# Fitting a minibinder to the ferric uptake regulator

A surface that mixes oily side chains with charged and polar ones poses a double problem: a binder must cover the oily parts without cutting polar groups off from water or a partner. Such is this site on a bacterial ferric uptake regulator of the Fur family, where helices and loops face a 93-residue minibinder. All structures and outcomes here are computed, so real binding may differ.

Target sequence: MQQRDNRLTALKLEQFKETCKSHQIKLTPQRLLIYEELMTTDEHPSTDMLYQRVRTIFPTISFDTVNRTLLTFHELGLAEIVGGTGNSKRFDGDTTKHHHFQCLKCKKIFDVNYEPYNQLEVSQELEERFQVLRANVYLEGYCDQCKE

Starting binder: GKRWKVTVRNYAKGKITSSSIKAEKVSVKLEDDKIVKIKLDGKEIVFTLPDDQEAYLFENDDEDEAASMVVITPKNEKDAGKSIIITPALIAQ

This is the structural model for those sequences.
Amino acid sequence: MQQRDNRLTALKLEQFKETCKSHQIKLTPQRLLIYEELMTTDEHPSTDMLYQRVRTIFPTISFDTVNRTLLTFHELGLAEIVGGTGNSKRFDGDTTKHHHFQCLKCKKIFDVNYEPYNQLEVSQELEERFQVLRANVYLEGYCDQCKE
Amino acid sequence: GKRWKVTVRNYAKGKITSSSIKAEKVSVKLEDDKIVKIKLDGKEIVFTLPDDQEAYLFENDDEDEAASMVVITPKNEKDAGKSIIITPALIAQ
Repeated sequence: MQQRDNRLTALKLEQFKETCKSHQIKLTPQRLLIYEELMTTDEHPSTDMLYQRVRTIFPTISFDTVNRTLLTFHELGLAEIVGGTGNSKRFDGDTTKHHHFQCLKCKKIFDVNYEPYNQLEVSQELEERFQVLRANVYLEGYCDQCKE
Repeated sequence: GKRWKVTVRNYAKGKITSSSIKAEKVSVKLEDDKIVKIKLDGKEIVFTLPDDQEAYLFENDDEDEAASMVVITPKNEKDAGKSIIITPALIAQ
């Protein structure tokens, strides 16, 4: 499928630059390209998927550089890690509140847009005990291509 | 031989197009936030952005091998996601 939606807007570029500078992270073309690839897909790519895409433009980039960059992006709030398998992480450049479904057969991850999930309450008891920063719904099962 | 590949990616009107050129020496500069200058082995291409676009320059720290990445994007949110990305990259061999 051809990528047709580029979420790398002027606003996102300014936010990226400011976030990197405030954390003393150099603004390099490699880091921007990884960010651009992450922002222009809705496939929730793994490190390997992003590495294969980025190396078509930066042939000398290493897998380790891509991996370290993605983990840094997550630490800085520029990317989210979508519910994990034990084997690999999947990344989402859309850090707005939304939910996901993962097919356990094909491993594809789909965005779930269902407004009642946005209105889930964390109980008063839990909010008093914990500093809750995030609550998301993560569904697992078999997608329309993989269900019996 | 040629040490650089300059890739231009264009995200426009539901299409993604890409082209690249290899060169021994590359320079990519942005002047006055409007004028993009690309120099490939002594040949220079200059273009001026329309007023409804802006450009972002991302420089390497190593000036001897630095060629900046330029992202050109619309100011108008209605056209968000329509961008041109110019990426110089060192290549192996």

Each variant carries one or more swaps in the binder and is compared with the incumbent, the best design so far.

## 1. What does R9D/D61I/V71A do?

It is predicted to diminish binding sharply. In the starting binder, Arg9 forms salt bridges with target Glu36 and Glu37 and rests on Ile57. Binder Asp61 pairs with target Lys26, and binder Val71 meets target Leu13. The variant has no reliable docked structure, and the loss cannot be assigned to any one swap.

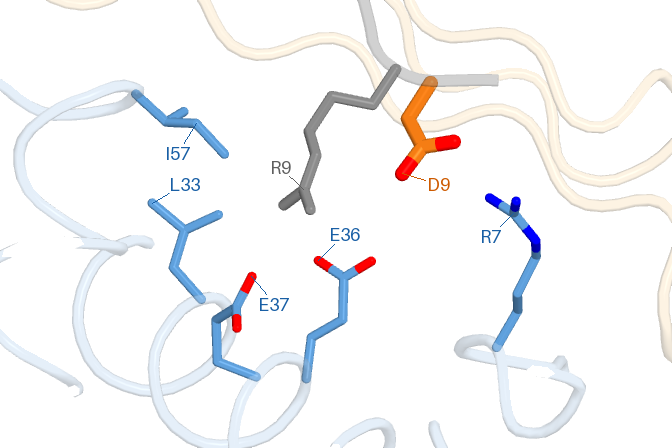
R9D beside target Arg7, Leu33, Glu36, Glu37 and Ile57, with the old side chain gray, the new one orange and target residues blue. Here and below, any dashes link polar atoms that lie close in one sampled model; the text follows the consensus of the predictions, so the two can differ.

## 2. What about R9D alone?

Predicted binding is about unchanged, so the starting design stays. Asp9, on the binder's first strand, loses arginine's salt bridges and makes no lasting contact. Elsewhere, binder Glu59 gains a backbone hydrogen bond with target Leu27 and binder Phe58 reaches target Pro29, perhaps compensating. The previous loss therefore seems to involve D61I or V71A.

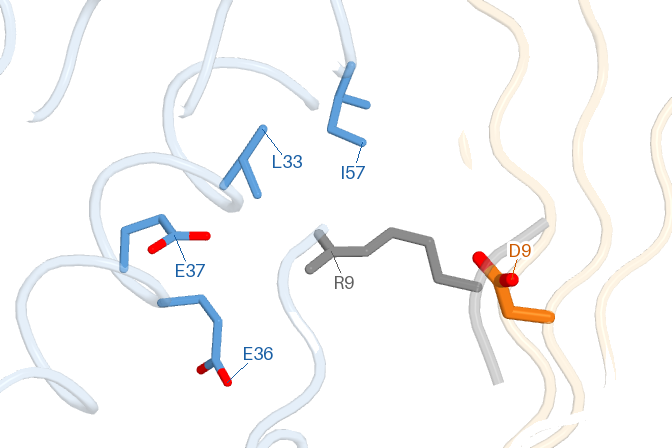
R9D with target Leu33, Glu36, Glu37 and Ile57.

## 3. How does K5Q/Y56P/F58V fare?

This variant is expected to diminish binding greatly, and its placement is uncertain. The incumbent's Lys5 hydrogen-bonds to the backbone of target Thr56. Its Tyr56 lies along target Ala10, Leu13 and Glu14, while its Phe58 sits among target Leu13, Phe16, Lys17, Leu27 and Leu32. Losing both rings plausibly uncovers this patch, and proline can disrupt a strand, but the swaps are not separated.

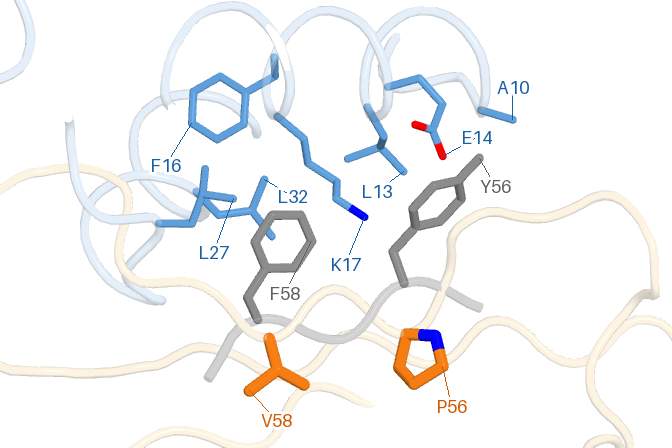
F58V and Y56P, laid onto the earlier design's pose, with target Ala10, Leu13, Glu14, Phe16, Lys17, Leu27 and Leu32.

## 4. What happens with R9N?

The swap is predicted to diminish binding. Binder Asn9 gives up the salt bridges and only grazes target Ile57, while binder Tyr11 loses its hydrogen bond to target Glu36. Since aspartate is tolerated here, the missing positive charge cannot be the whole explanation.

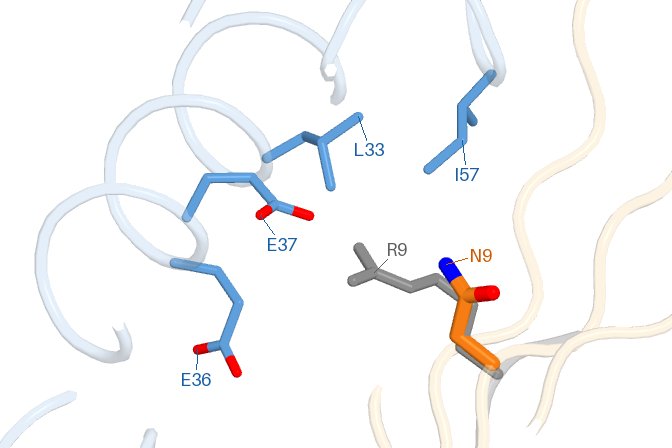
R9N near target Leu33, Glu36, Glu37 and Ile57.

## 5. And with R9Y?

A steep drop in binding is predicted, with no dependable pose. A rigid ring may fit poorly where the binder's flexible arginine runs past target Ile57 toward Glu36 and Glu37, though no contacts confirm this.

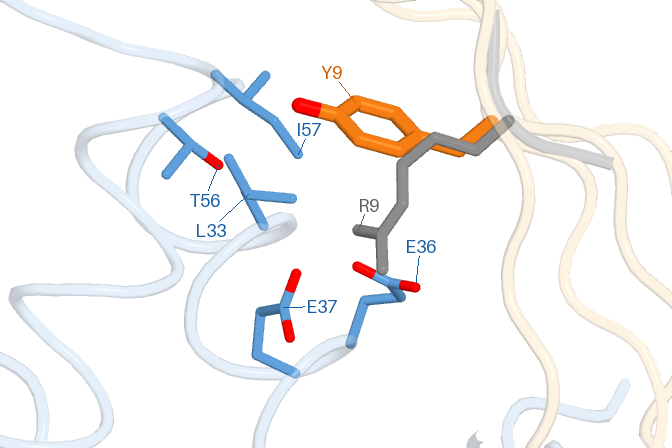
R9Y, laid onto the earlier design's pose, with target Leu33, Glu36, Glu37, Thr56 and Ile57.

## 6. What is the effect of I35T?

Modelled binding holds level, and the swap is not kept. Binder position 35, on the fourth strand, makes no steady contact with the target as either isoleucine or threonine.

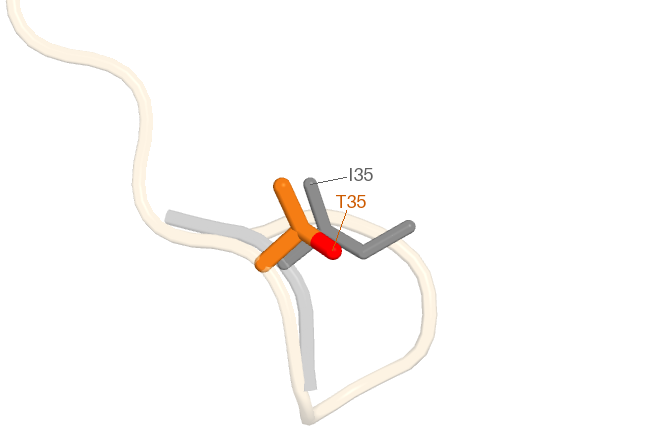
I35T, with no target residue near enough to draw.

## 7. What follows from A89N?

It is expected to diminish binding. Ala89, on the binder's last strand, sets its methyl group against target Phe58. A larger, polar amide may suit that ring less well, but the variant's pose is too uncertain to tell.

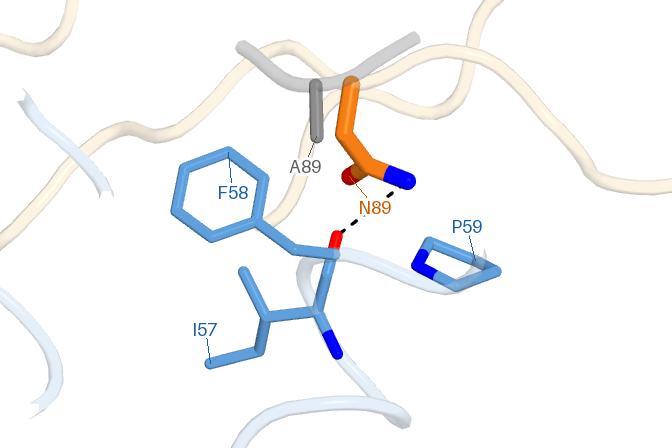
A89N beside target Ile57, Phe58 and Pro59.

## 8. How does T87W/A89L/L90S compare?

The trio is predicted to diminish binding heavily and cannot be placed with confidence. Binder Thr87 normally touches target Ile57 and Phe58, Ala89 shares that ring, and binder Leu90 brushes target Pro59 and Thr60. Enlarging two neighbors on one face of a strand could crowd the site, although no single swap is isolated.

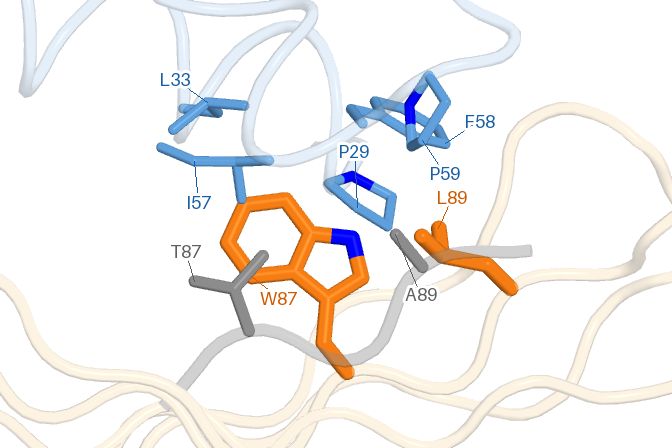
T87W and A89L with target Pro29, Leu33, Ile57, Phe58 and Pro59.

## 9. What does R9M/M69Q/T87Q bring?

Computed binding falls a long way, and no trustworthy pose emerges. Besides removing binder Arg9's charge, the variant puts amides where binder Met69 covers target Pro29 and Leu32 and where binder Thr87 meets target Ile57 and Phe58. Polar groups on these oily surfaces are one possible cause.

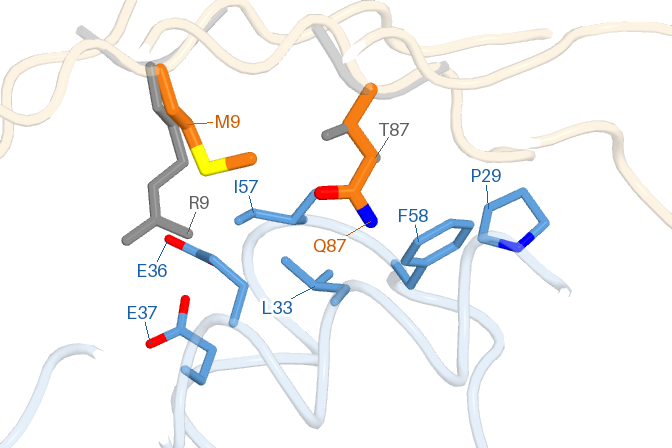
R9M and T87Q, laid onto the earlier design's pose, with target Pro29, Leu33, Glu36, Glu37, Ile57 and Phe58.

## 10. What does T87Y do?

This swap is predicted to diminish binding, with the docking again in doubt. The binder's compact threonine fits against target Ile57 and Phe58, and tyrosine may need more room than they leave.

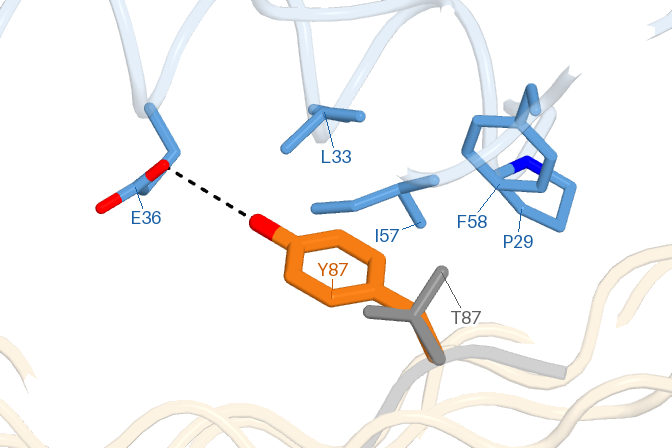
T87Y among target Pro29, Leu33, Glu36, Ile57 and Phe58.

## 11. Where does R9Y/Y56F/M69F lead?

The combination is expected to diminish binding and lacks a reliable pose. Binder position 56 loses the hydroxyl available to bond with the backbone of target Ala10, and position 69 presents a ring where methionine met target Pro29 and Leu32. The drop is milder than for R9Y alone, for reasons the contacts cannot show.

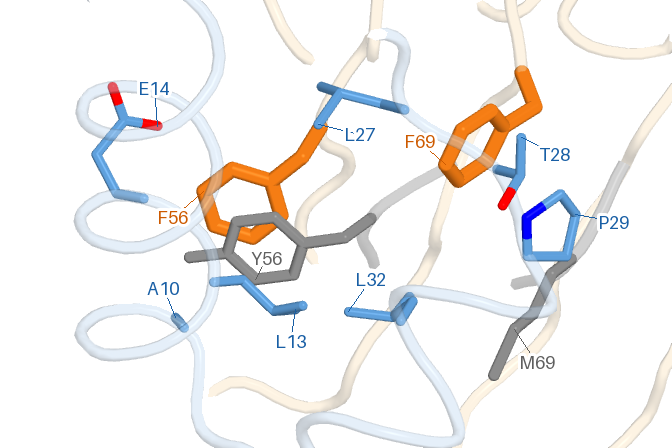
Y56F and M69F with target Ala10, Leu13, Glu14, Leu27, Thr28, Pro29 and Leu32.

## 12. What changes with A67S?

It is predicted to boost binding greatly, and the variant becomes the incumbent. Ala67, on the binder's seventh strand, only skims target Pro29. Serine nestles against target Pro29 and Phe58 and hydrogen-bonds to Gln30. Binder Asn60 also gains a hydrogen bond to Gln30 and contact with target Thr28, although binder Arg9 lets go of target Glu37. The hydroxyl probably helps by supplying a polar partner with very little added bulk.

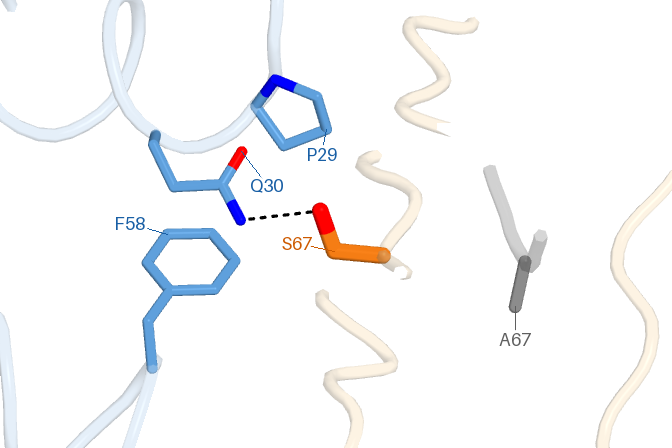
A67S, with the old binder laid onto the new pose, beside target Pro29, Gln30 and Phe58.

## 13. How does E65Q/L90Q/I91L perform?

Predicted binding stays much the same, and the swaps are set aside. Binder loop position 65 keeps its hydrogen bond to target Gln30, which uses the backbone and so need not depend on the side chain. Binder positions 90 and 91 had only glancing contact with target Pro59 and Thr60, leaving little to lose.

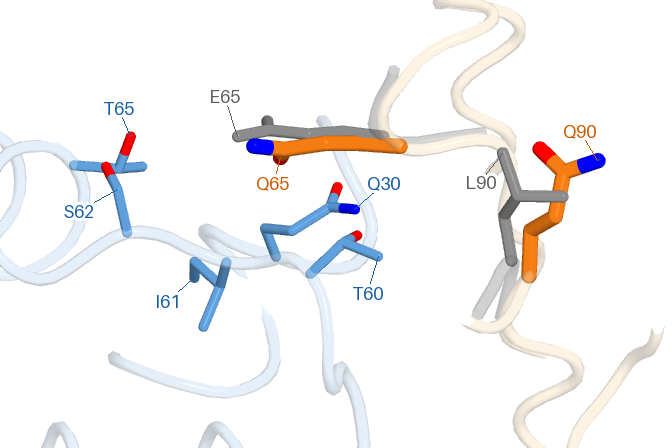
E65Q and L90Q near target Gln30, Thr60, Ile61, Ser62 and Thr65.

## 14. What comes of S83D/A89M/A92M?

Together they are predicted to diminish binding. Binder position 83 goes from grazing target Leu8 to touching Leu13 and forming a salt bridge with Lys17. Binder Met89 adds target Pro29 to its Phe58 contact, while binder position 92 still just brushes target Thr60. However, binder Lys5, Phe58 and Val71 lose their respective contacts with target Thr56, Lys17 and Leu13. The new contacts may come at the price of a shifted fit.

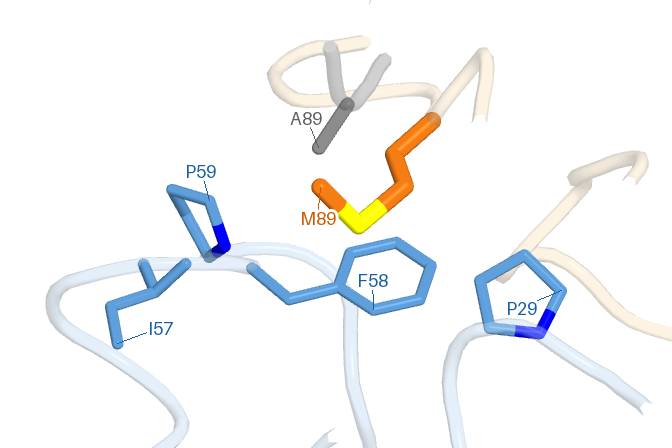
A89M with target Pro29, Ile57, Phe58 and Pro59.

## 15. What results from K5L/K13T/E54Q?

The set is expected to boost binding and joins A67S in the new incumbent. Binder position 5 trades lysine's hydrogen bond with the target Thr56 backbone for leucine's nonpolar contact with Ile57 and Pro59. Binder position 13 stays clear of the target, and 54 still only skims target Ala10. Binder Tyr56 gains contact with target Glu14 and Lys17, though Val71 leaves target Leu13. Leucine on an oily patch is an appealing explanation, but it is never tested alone.

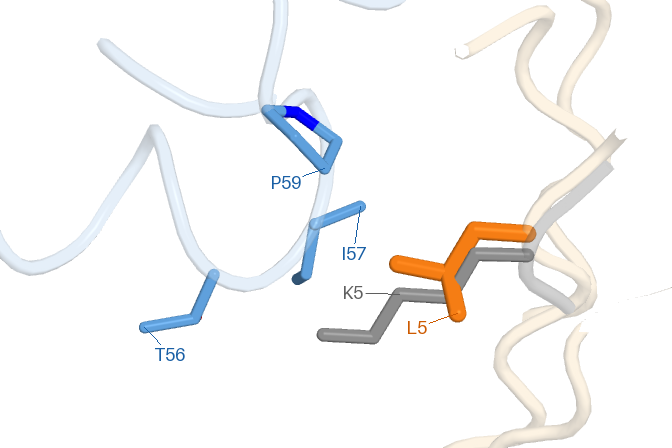
K5L beside target Thr56, Ile57 and Pro59.

## 16. What difference does T87I make?

It is predicted to diminish binding, so threonine stays. Binder Ile87 keeps target Phe58 and reaches Leu33, but both it and binder Arg9 lose target Ile57. As with tyrosine, a larger side chain may disturb the fit even on a nonpolar surface.

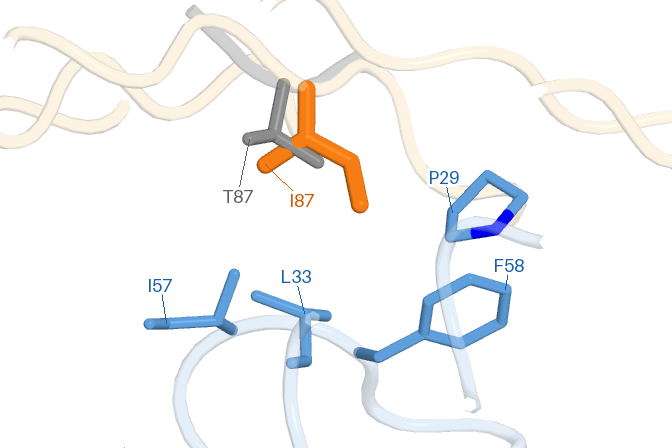
T87I with target Pro29, Leu33, Ile57 and Phe58.

## What this target wants

The best design carries K5L/K13T/E54Q/A67S. It is predicted to bind far better than the start, with a confidently modelled interface.

Final binder: GKRWLVTVRNYATGKITSSSIKAEKVSVKLEDDKIVKIKLDGKEIVFTLPDDQQAYLFENDDEDEASSMVVITPKNEKDAGKSIIITPALIAQ

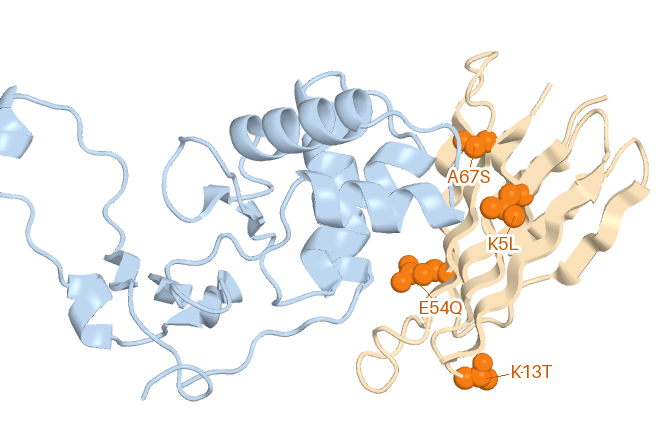
The final complex, with the target pale blue, the binder pale orange and side chains that differ from the start as orange spheres.

The predictions most clearly favor a small hydrogen-bonding side chain at binder position 67, where serine joins Asn60 in engaging target Gln30. They also favor keeping binder Tyr56 against target Leu13, Glu14 and Lys17, and binder Phe58 and Met69 over target Pro29 and Leu32, though these are only changed in groups.

Around target Ile57, Phe58 and Pro59, the modelled preference is for compact Thr87 and Ala89 on the binder, and probably a nonpolar Leu5. Binder Arg9 and Asp61 supply opposite charges to target Glu36 and Lys26, although aspartate is tolerated at 9.

The predictions argue against tyrosine or asparagine at binder position 9, larger side chains at 87 and 89, and combinations that strip the rings from 56 and 58.